The starting design was a 124-residue nanobody that sat against a SnoaL-like domain-containing protein, touching it with all three CDRs and part of the framework.

Target: MDPTRAAVEAHWRTSESGDSEAEHAIYSDDAILDYPQSGERFRGRTTIAAQRGGHPAERDFTVLRIVGSGNLWVSECIITYDGVPTYSVSVMEFAQEKVVHETQYFATTFGAPAWRIAIAEPMPGRRIEKA

Starting nanobody: QVQLQESGGGLVQPGSSLRLSCAASGFTLRDTNMHWVRQAPGKGPEWVSSIYGRRGKINYATSVKGRFSISRDNPSKTLYLQMNSLRPEDSAVYYCAAYFRIPGPSGDSYIEYRGQGTQVTVSS

Here is the predicted structure of the unmutated complex.
Amino acid sequence: MDPTRAAVEAHWRTSESGDSEAEHAIYSDDAILDYPQSGERFRGRTTIAAQRGGHPAERDFTVLRIVGSGNLWVSECIITYDGVPTYSVSVMEFAQEKVVHETQYFATTFGAPAWRIAIAEPMPGRRIEKA
Amino acid sequence: QVQLQESGGGLVQPGSSLRLSCAASGFTLRDTNMHWVRQAPGKGPEWVSSIYGRRGKINYATSVKGRFSISRDNPSKTLYLQMNSLRPEDSAVYYCAAYFRIPGPSGDSYIEYRGQGTQVTVSS
């Protein structure tokens, strides 16, 4: 297994278990985390860990897919907040075997709109959730 | 009315222990996500620890892990923070905070209630 893939997998596993130190070990000291949807930037591993550990909701993580090579890796997850699902995408940029920049997107679920439902088919193992 | 009142702070020497209490009223402590946050002079708030209502999951900031312990007594509606091996950098006003989910068609947000805080001073 690619060592970088293994590190990304360990990051999500420790996020799920609530081991904040192990969860944040993947980051360089001066790593940057961006949330483009809110315009927030968190600079430094300590700040990144603090804002995640202080989250108002209990979080649970399900990894859907990890893809990448070299220094660019993307993780697709479902993160539940007090049981309410949110999809997330984390784009991780590595240098010297540590994440130096992560960009993370979050999306709430939504129902399929009526105007296009007739031309959609369900994803494998899923039902189409109507609006 | 949601009310939170912290107590148990004081002036202590490095290496000492203190137990902070947070008396909660107006909600069910067992079902509520509860946090300790601290704020030192001239600094922003710093998250310390959480205990989540649904499953009792506990998290600590790296700076306090292994030294501090969060707990709750649901019958007495009291949240605790046991602070051991105190250091000068732990000096701050400590707040307990309760977060309540606001359901709605546009998604989830949270209302925060916080007490007035209790001062912890660790003299160097």

Nothing was measured in a lab: structures and outcomes alike were computed. Numbering runs sequentially along each chain rather than by an antibody scheme.

The interface centred on the target's His55–Glu58 loop. The nanobody's His35, Tyr99 and Tyr110 gathered around target Pro56, while its Asn33 and Tyr52 hydrogen-bonded to the loop's backbone. Nearby, nanobody Arg55 paired with target Glu58 and Asp60, and framework Trp47 rested on target Gly53 and Gly54. Each mutant was built on, and compared with, the running best, initially this design.

## Mutant 1: Asn33Val + His35Tyr

Under Asn33Val + His35Tyr, predicted affinity went down. In CDR1, Asn33 had hydrogen-bonded to the target's Pro56 backbone and Asp82, while His35 leaned on that proline. Valine cannot make those bonds and tyrosine may have crowded the site, but the mutant could not be placed reliably, and either edit could have been responsible.

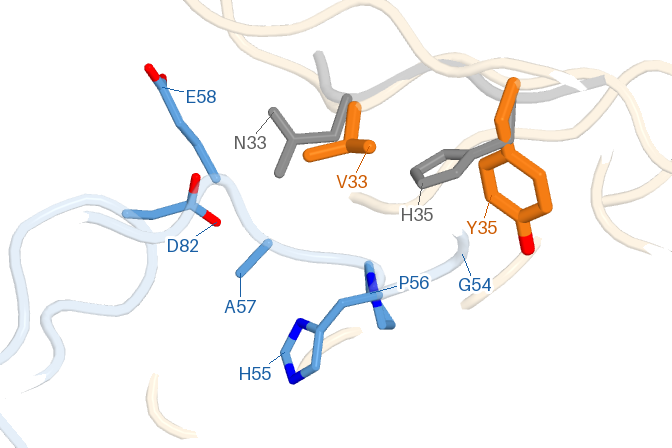
Asn33Val + His35Tyr on the earlier pose near target Pro56 and Asp82, with old side chains gray, new ones orange and target residues blue. The close-ups each come from a single predicted structure, whose polar contacts are dashed; some don't hold up in repeat predictions, and the text doesn't count them.

## Mutant 2: Tyr52Trp + Tyr99Lys

Binding after Tyr52Trp + Tyr99Lys was predicted to be reduced. Tyr52 in CDR2 had bonded to the target's His55 backbone and lain against Ala57 and Glu58; Tyr99 in CDR3 had touched target Pro56. No dependable pose emerged. Tryptophan lacks the hydroxyl and lysine brings charge to a nonpolar contact, so both were plausible liabilities.

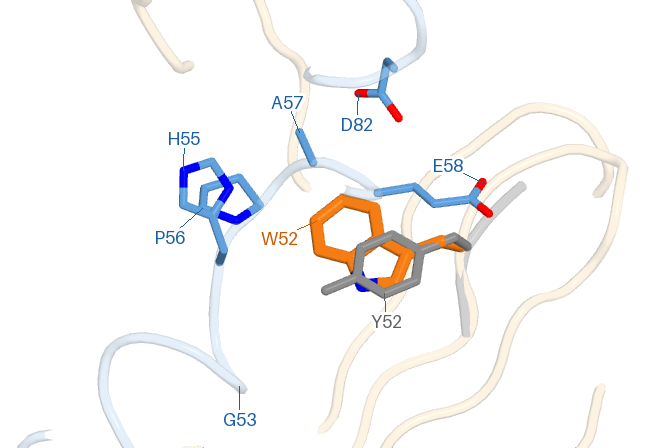
Tyr52Trp on the earlier pose, beside target His55, Ala57 and Glu58.

## Mutant 3: Tyr99Ile

Tyr99Ile destabilized the modelled complex. The nanobody's placement became uncertain, leaving no new contacts to interpret. Since isoleucine is also hydrophobic, the contact with target Pro56 probably depended on tyrosine's reach or its flat ring, a good partner for proline.

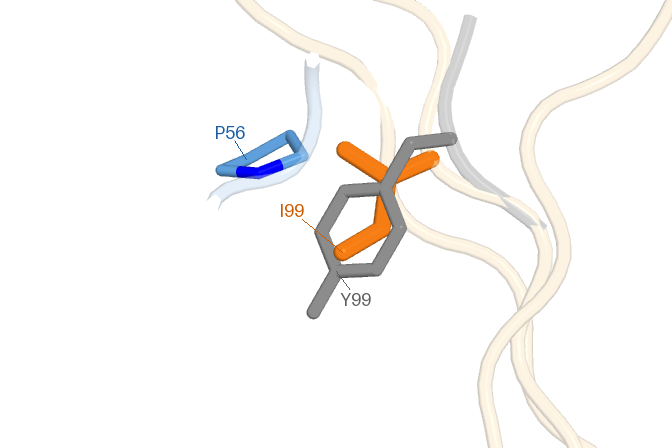
Tyr99Ile on the earlier pose, with target Pro56.

## Mutant 4: Tyr99Met + Tyr110Arg

With Tyr99Met + Tyr110Arg, computed affinity fell. Both CDR3 tyrosines had contacted target Pro56, and Tyr110 had also touched target Ala57 and bonded to Asp82. Two flexible chains may have enclosed the proline less well than two rings, though there was no trustworthy pose to check.

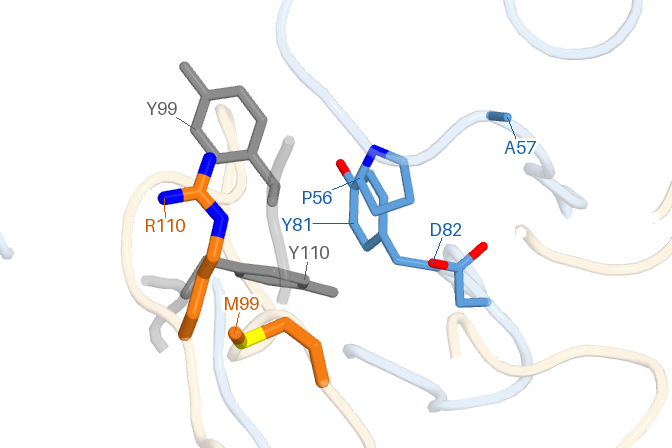
Tyr99Met + Tyr110Arg near target Pro56, Ala57, Tyr81 and Asp82.

## Mutant 5: Gly107Phe

Predicted binding after Gly107Phe was greatly improved. The CDR3 glycine had made no consistent contact, whereas phenylalanine settled against the target's Tyr81, Thr86 and Phe106. Covering this largely aromatic patch on the strands probably supplied a second anchor. This mutant became the running best.

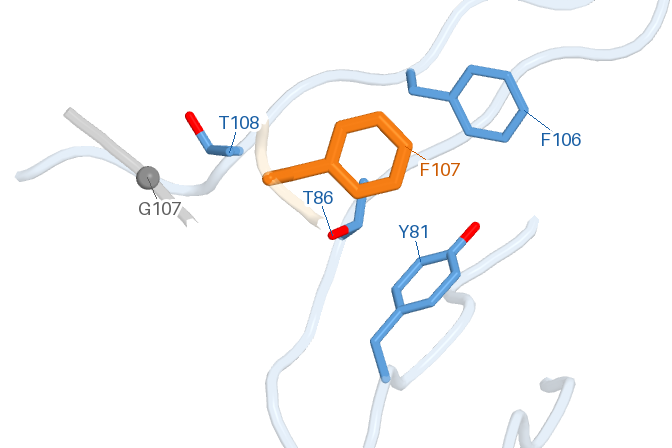
Gly107Phe among target Tyr81, Thr86, Phe106 and Thr108, with the old nanobody laid onto the new pose.

## Mutant 6: Gly53Ala + Ser109Asp

Gly53Ala + Ser109Asp stabilized the modelled complex, and both edits were carried forward. Ala53 in CDR2 only grazed target Glu58, where glycine had made no steady contact, and CDR3 position 109 stayed unengaged. Elsewhere, nanobody Arg54 gained a backbone hydrogen bond to target Glu58 and contact with Gly83, and nanobody Arg55 packed against target Asp60, although nanobody Tyr110 lost its bond to target Asp82. The benefit may have been indirect, and neither edit could be credited alone.

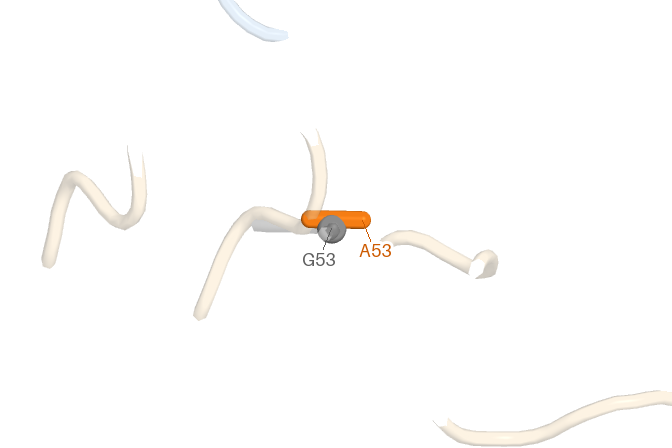
Gly53Ala in the nanobody, with no target residue close enough to draw.

## Mutant 7: Asn59Gln

Under Asn59Gln, predicted affinity held steady. The CDR2 asparagine had brushed target Gly18 and Gly53, while the longer glutamine rested on Gly18. That seemed an even exchange, and the edit was not kept.

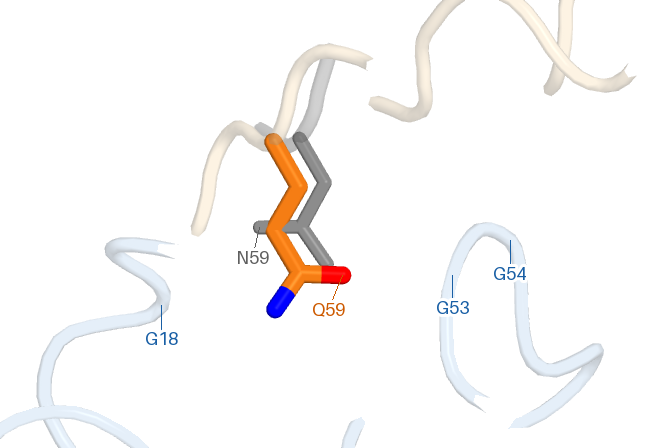
Asn59Gln beside target Gly18, Gly53 and Gly54.

## Mutant 8: Asn33Ile

Binding after Asn33Ile was predicted to be sharply reduced. Isoleucine's side chain cannot reproduce the amide's hydrogen bonds to the target's Pro56 backbone and Asp82, and no convincing pose was found. As with valine earlier, a branched hydrocarbon seemed ill suited to these polar partners.

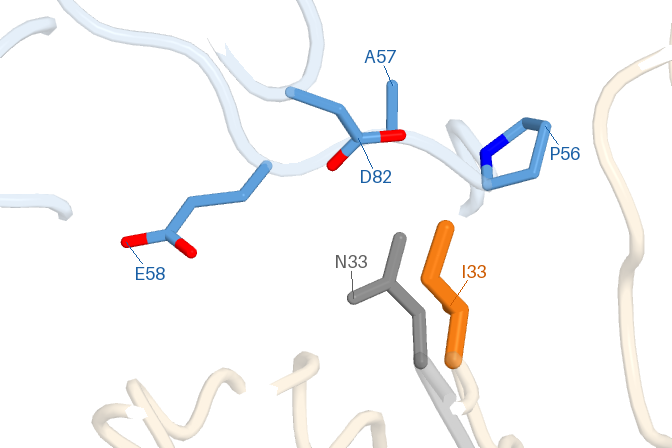
Asn33Ile near target Pro56, Ala57, Glu58 and Asp82.

## Mutant 9: Ser50Asp + Phe107Pro

Ser50Asp + Phe107Pro strongly destabilized the predicted complex. In the running best, nanobody Phe107 covered target Tyr81, Thr86, Phe106 and Thr108; proline reached only Tyr81. In CDR2, Ser50 had skimmed target Gly53, and aspartate merely skimmed Gly54 and His55, possibly leaving its charge poorly solvated. That CDR also lost two backbone bonds to target Glu58 and a salt bridge to Glu16. Nanobody Tyr110 regained its bond to target Asp82, evidently without compensating.

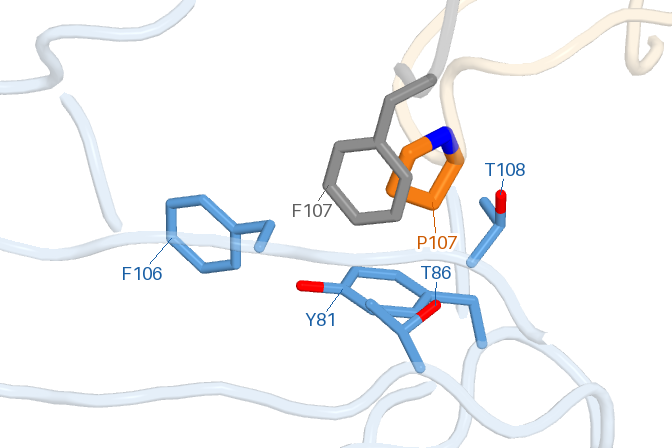
Phe107Pro against target Tyr81, Thr86, Phe106 and Thr108.

## Mutant 10: Tyr52Thr + Phe107Tyr

Under Tyr52Thr + Phe107Tyr, computed affinity dropped steeply. Threonine touched and bonded to target Glu58 but gave up His55 and Ala57, while the new tyrosine kept only target Tyr81 and Thr86. Nanobody His35 came off target Pro56, and nanobody Arg54 off target Asp82 and Gly83, despite two hydrogen bonds regained elsewhere. Thinner packing was a likely cause, with each edit's share unresolved.

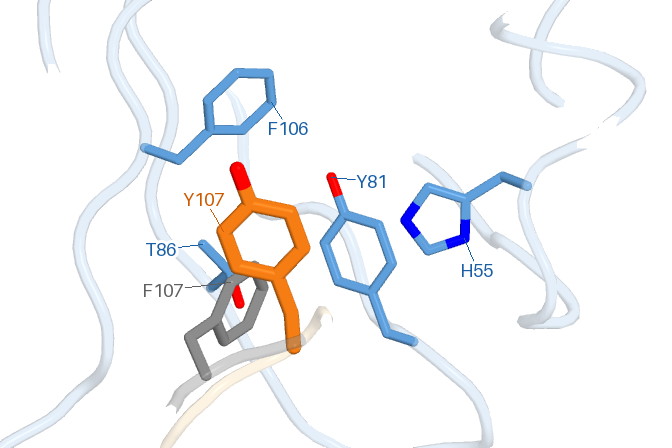
Phe107Tyr near target His55, Tyr81, Thr86 and Phe106, with the old nanobody laid onto the new pose.

## Mutant 11: Tyr52Arg + Arg55Lys

Predicted binding after Tyr52Arg + Arg55Lys was much weaker. The pair removed both the ring lying along the target loop and the arginine that touched target Glu58 and paired with Asp60. Lysine keeps the charge but offers fewer hydrogen-bonding geometries. With the pose unsettled, the cautious inference was that positive charge alone did not satisfy this acidic surface.

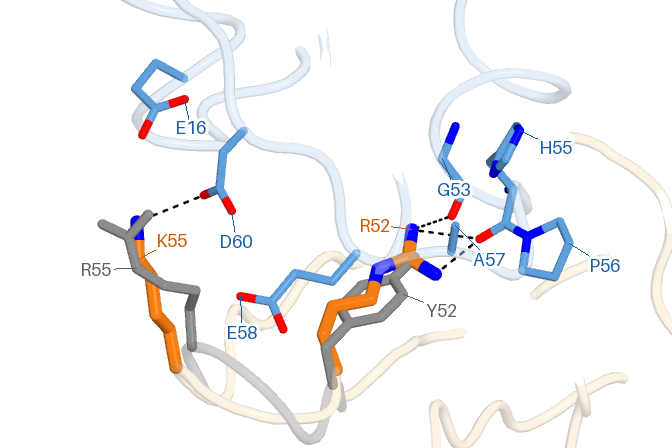
Tyr52Arg + Arg55Lys near target Glu16, His55, Glu58 and Asp60.

## Mutant 12: Leu29Phe + Pro105Ser

Leu29Phe + Pro105Ser made the modelled complex more stable, and both edits joined the running best. Neither position, in CDR1 and CDR3 respectively, contacted the target consistently before or after. However, nanobody Asn59 gained a bond to the target's Gly53 backbone, and nanobody Asp108 and Tyr110 closed onto target His55. The loops may have adjusted, but the contacts did not reveal which edit mattered.

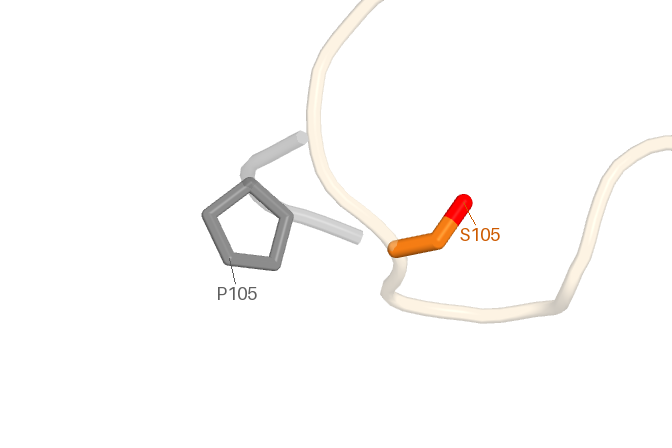
Pro105Ser, with the old nanobody laid onto the new pose and no target residue near enough to draw.

## Mutant 13: Ser106Gly

Under Ser106Gly, expected affinity stayed about the same. Neither residue at this CDR3 position engaged the target steadily, so there was apparently little to lose or gain. Serine was retained.

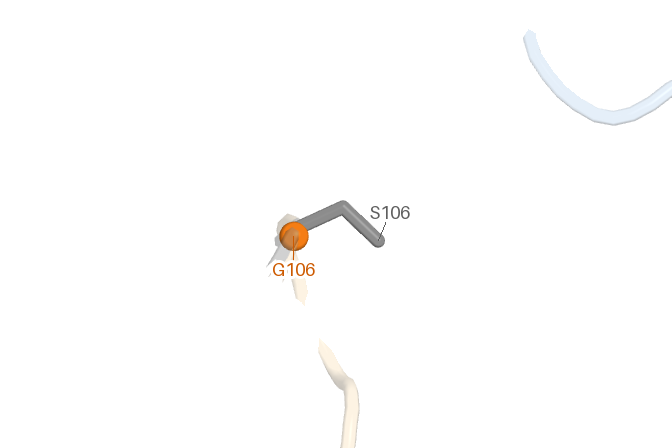
Ser106Gly in the nanobody, with no target residue within drawing range.

## Mutant 14: Tyr52Ile

Binding after Tyr52Ile was greatly reduced in the prediction. Isoleucine still touched target Glu58 but lost Ala57 and the His55 backbone bond. Nanobody Arg54 also lost its backbone bond to target Glu58 and its packing against Asp82 and Gly83. New salt bridges from nanobody Arg54 and Arg55 to that glutamate did not make up the difference, suggesting that tyrosine's particular fit mattered more than extra charge pairing.

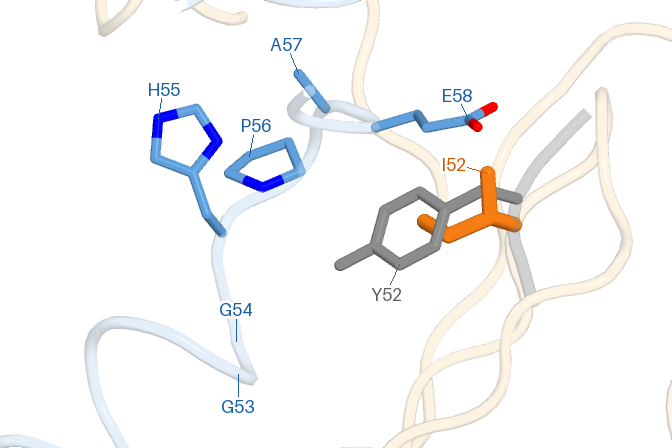
Tyr52Ile beside target His55, Pro56, Ala57 and Glu58.

## Mutant 15: Arg54Tyr

Arg54Tyr left the complex's predicted stability about unchanged and was not kept. Tyrosine preserved this CDR2 position's backbone bond to target Glu58 and its packing against Asp82 and Gly83. The salt bridge to target Asp60 disappeared, along with two neighbouring contacts, so the charge here appeared dispensable.

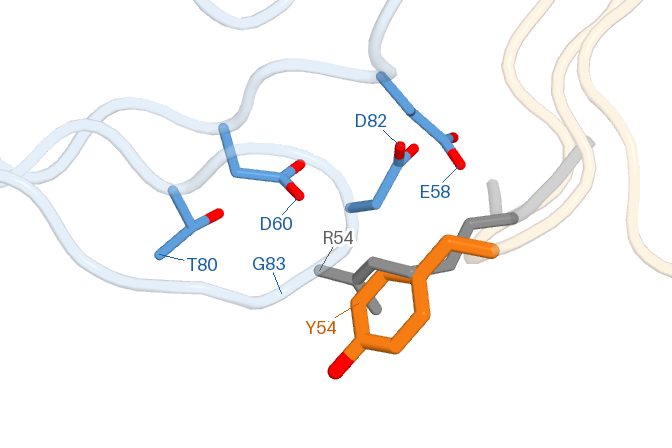
Arg54Tyr near target Glu58, Asp60, Asp82 and Gly83.

## The final design and the target's preferences

Mutant 12 ranked best overall, carrying Leu29Phe + Gly53Ala + Pro105Ser + Gly107Phe + Ser109Asp. Its predicted binding was far better than the start's, and its interface was modelled with confidence.

Final nanobody: QVQLQESGGGLVQPGSSLRLSCAASGFTFRDTNMHWVRQAPGKGPEWVSSIYARRGKINYATSVKGRFSISRDNPSKTLYLQMNSLRPEDSAVYYCAAYFRIPGSSFDDYIEYRGQGTQVTVSS

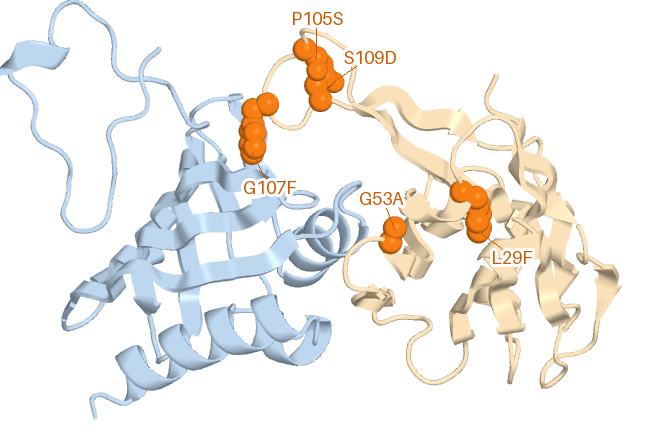
The whole final complex, with the target pale blue, the nanobody pale orange and side chains that differ from the start as orange spheres.

The predictions favored a nanobody that held two parts of the target. Around the target's His55–Glu58 loop, they preferred a hydrogen-bonding asparagine at nanobody position 33 and tyrosines at 52 and 99, accompanied by His35 and Tyr110, which were changed only in pairs. On the target's Tyr81, Thr86, Phe106 and Thr108 patch, they favored phenylalanine at nanobody position 107, the one large gain traced to a single edit.

The nanobody's basic Arg55 and Lys57 complemented target Glu16 and Asp60, though neither was tested alone, while its position 54 accepted arginine or tyrosine. The two retained pairs suggested that residues making little or no contact could also help. The predictions argued against branched hydrophobic residues at nanobody position 33, against replacing its Tyr52 or Tyr99, and against trading its interface rings for charged side chains.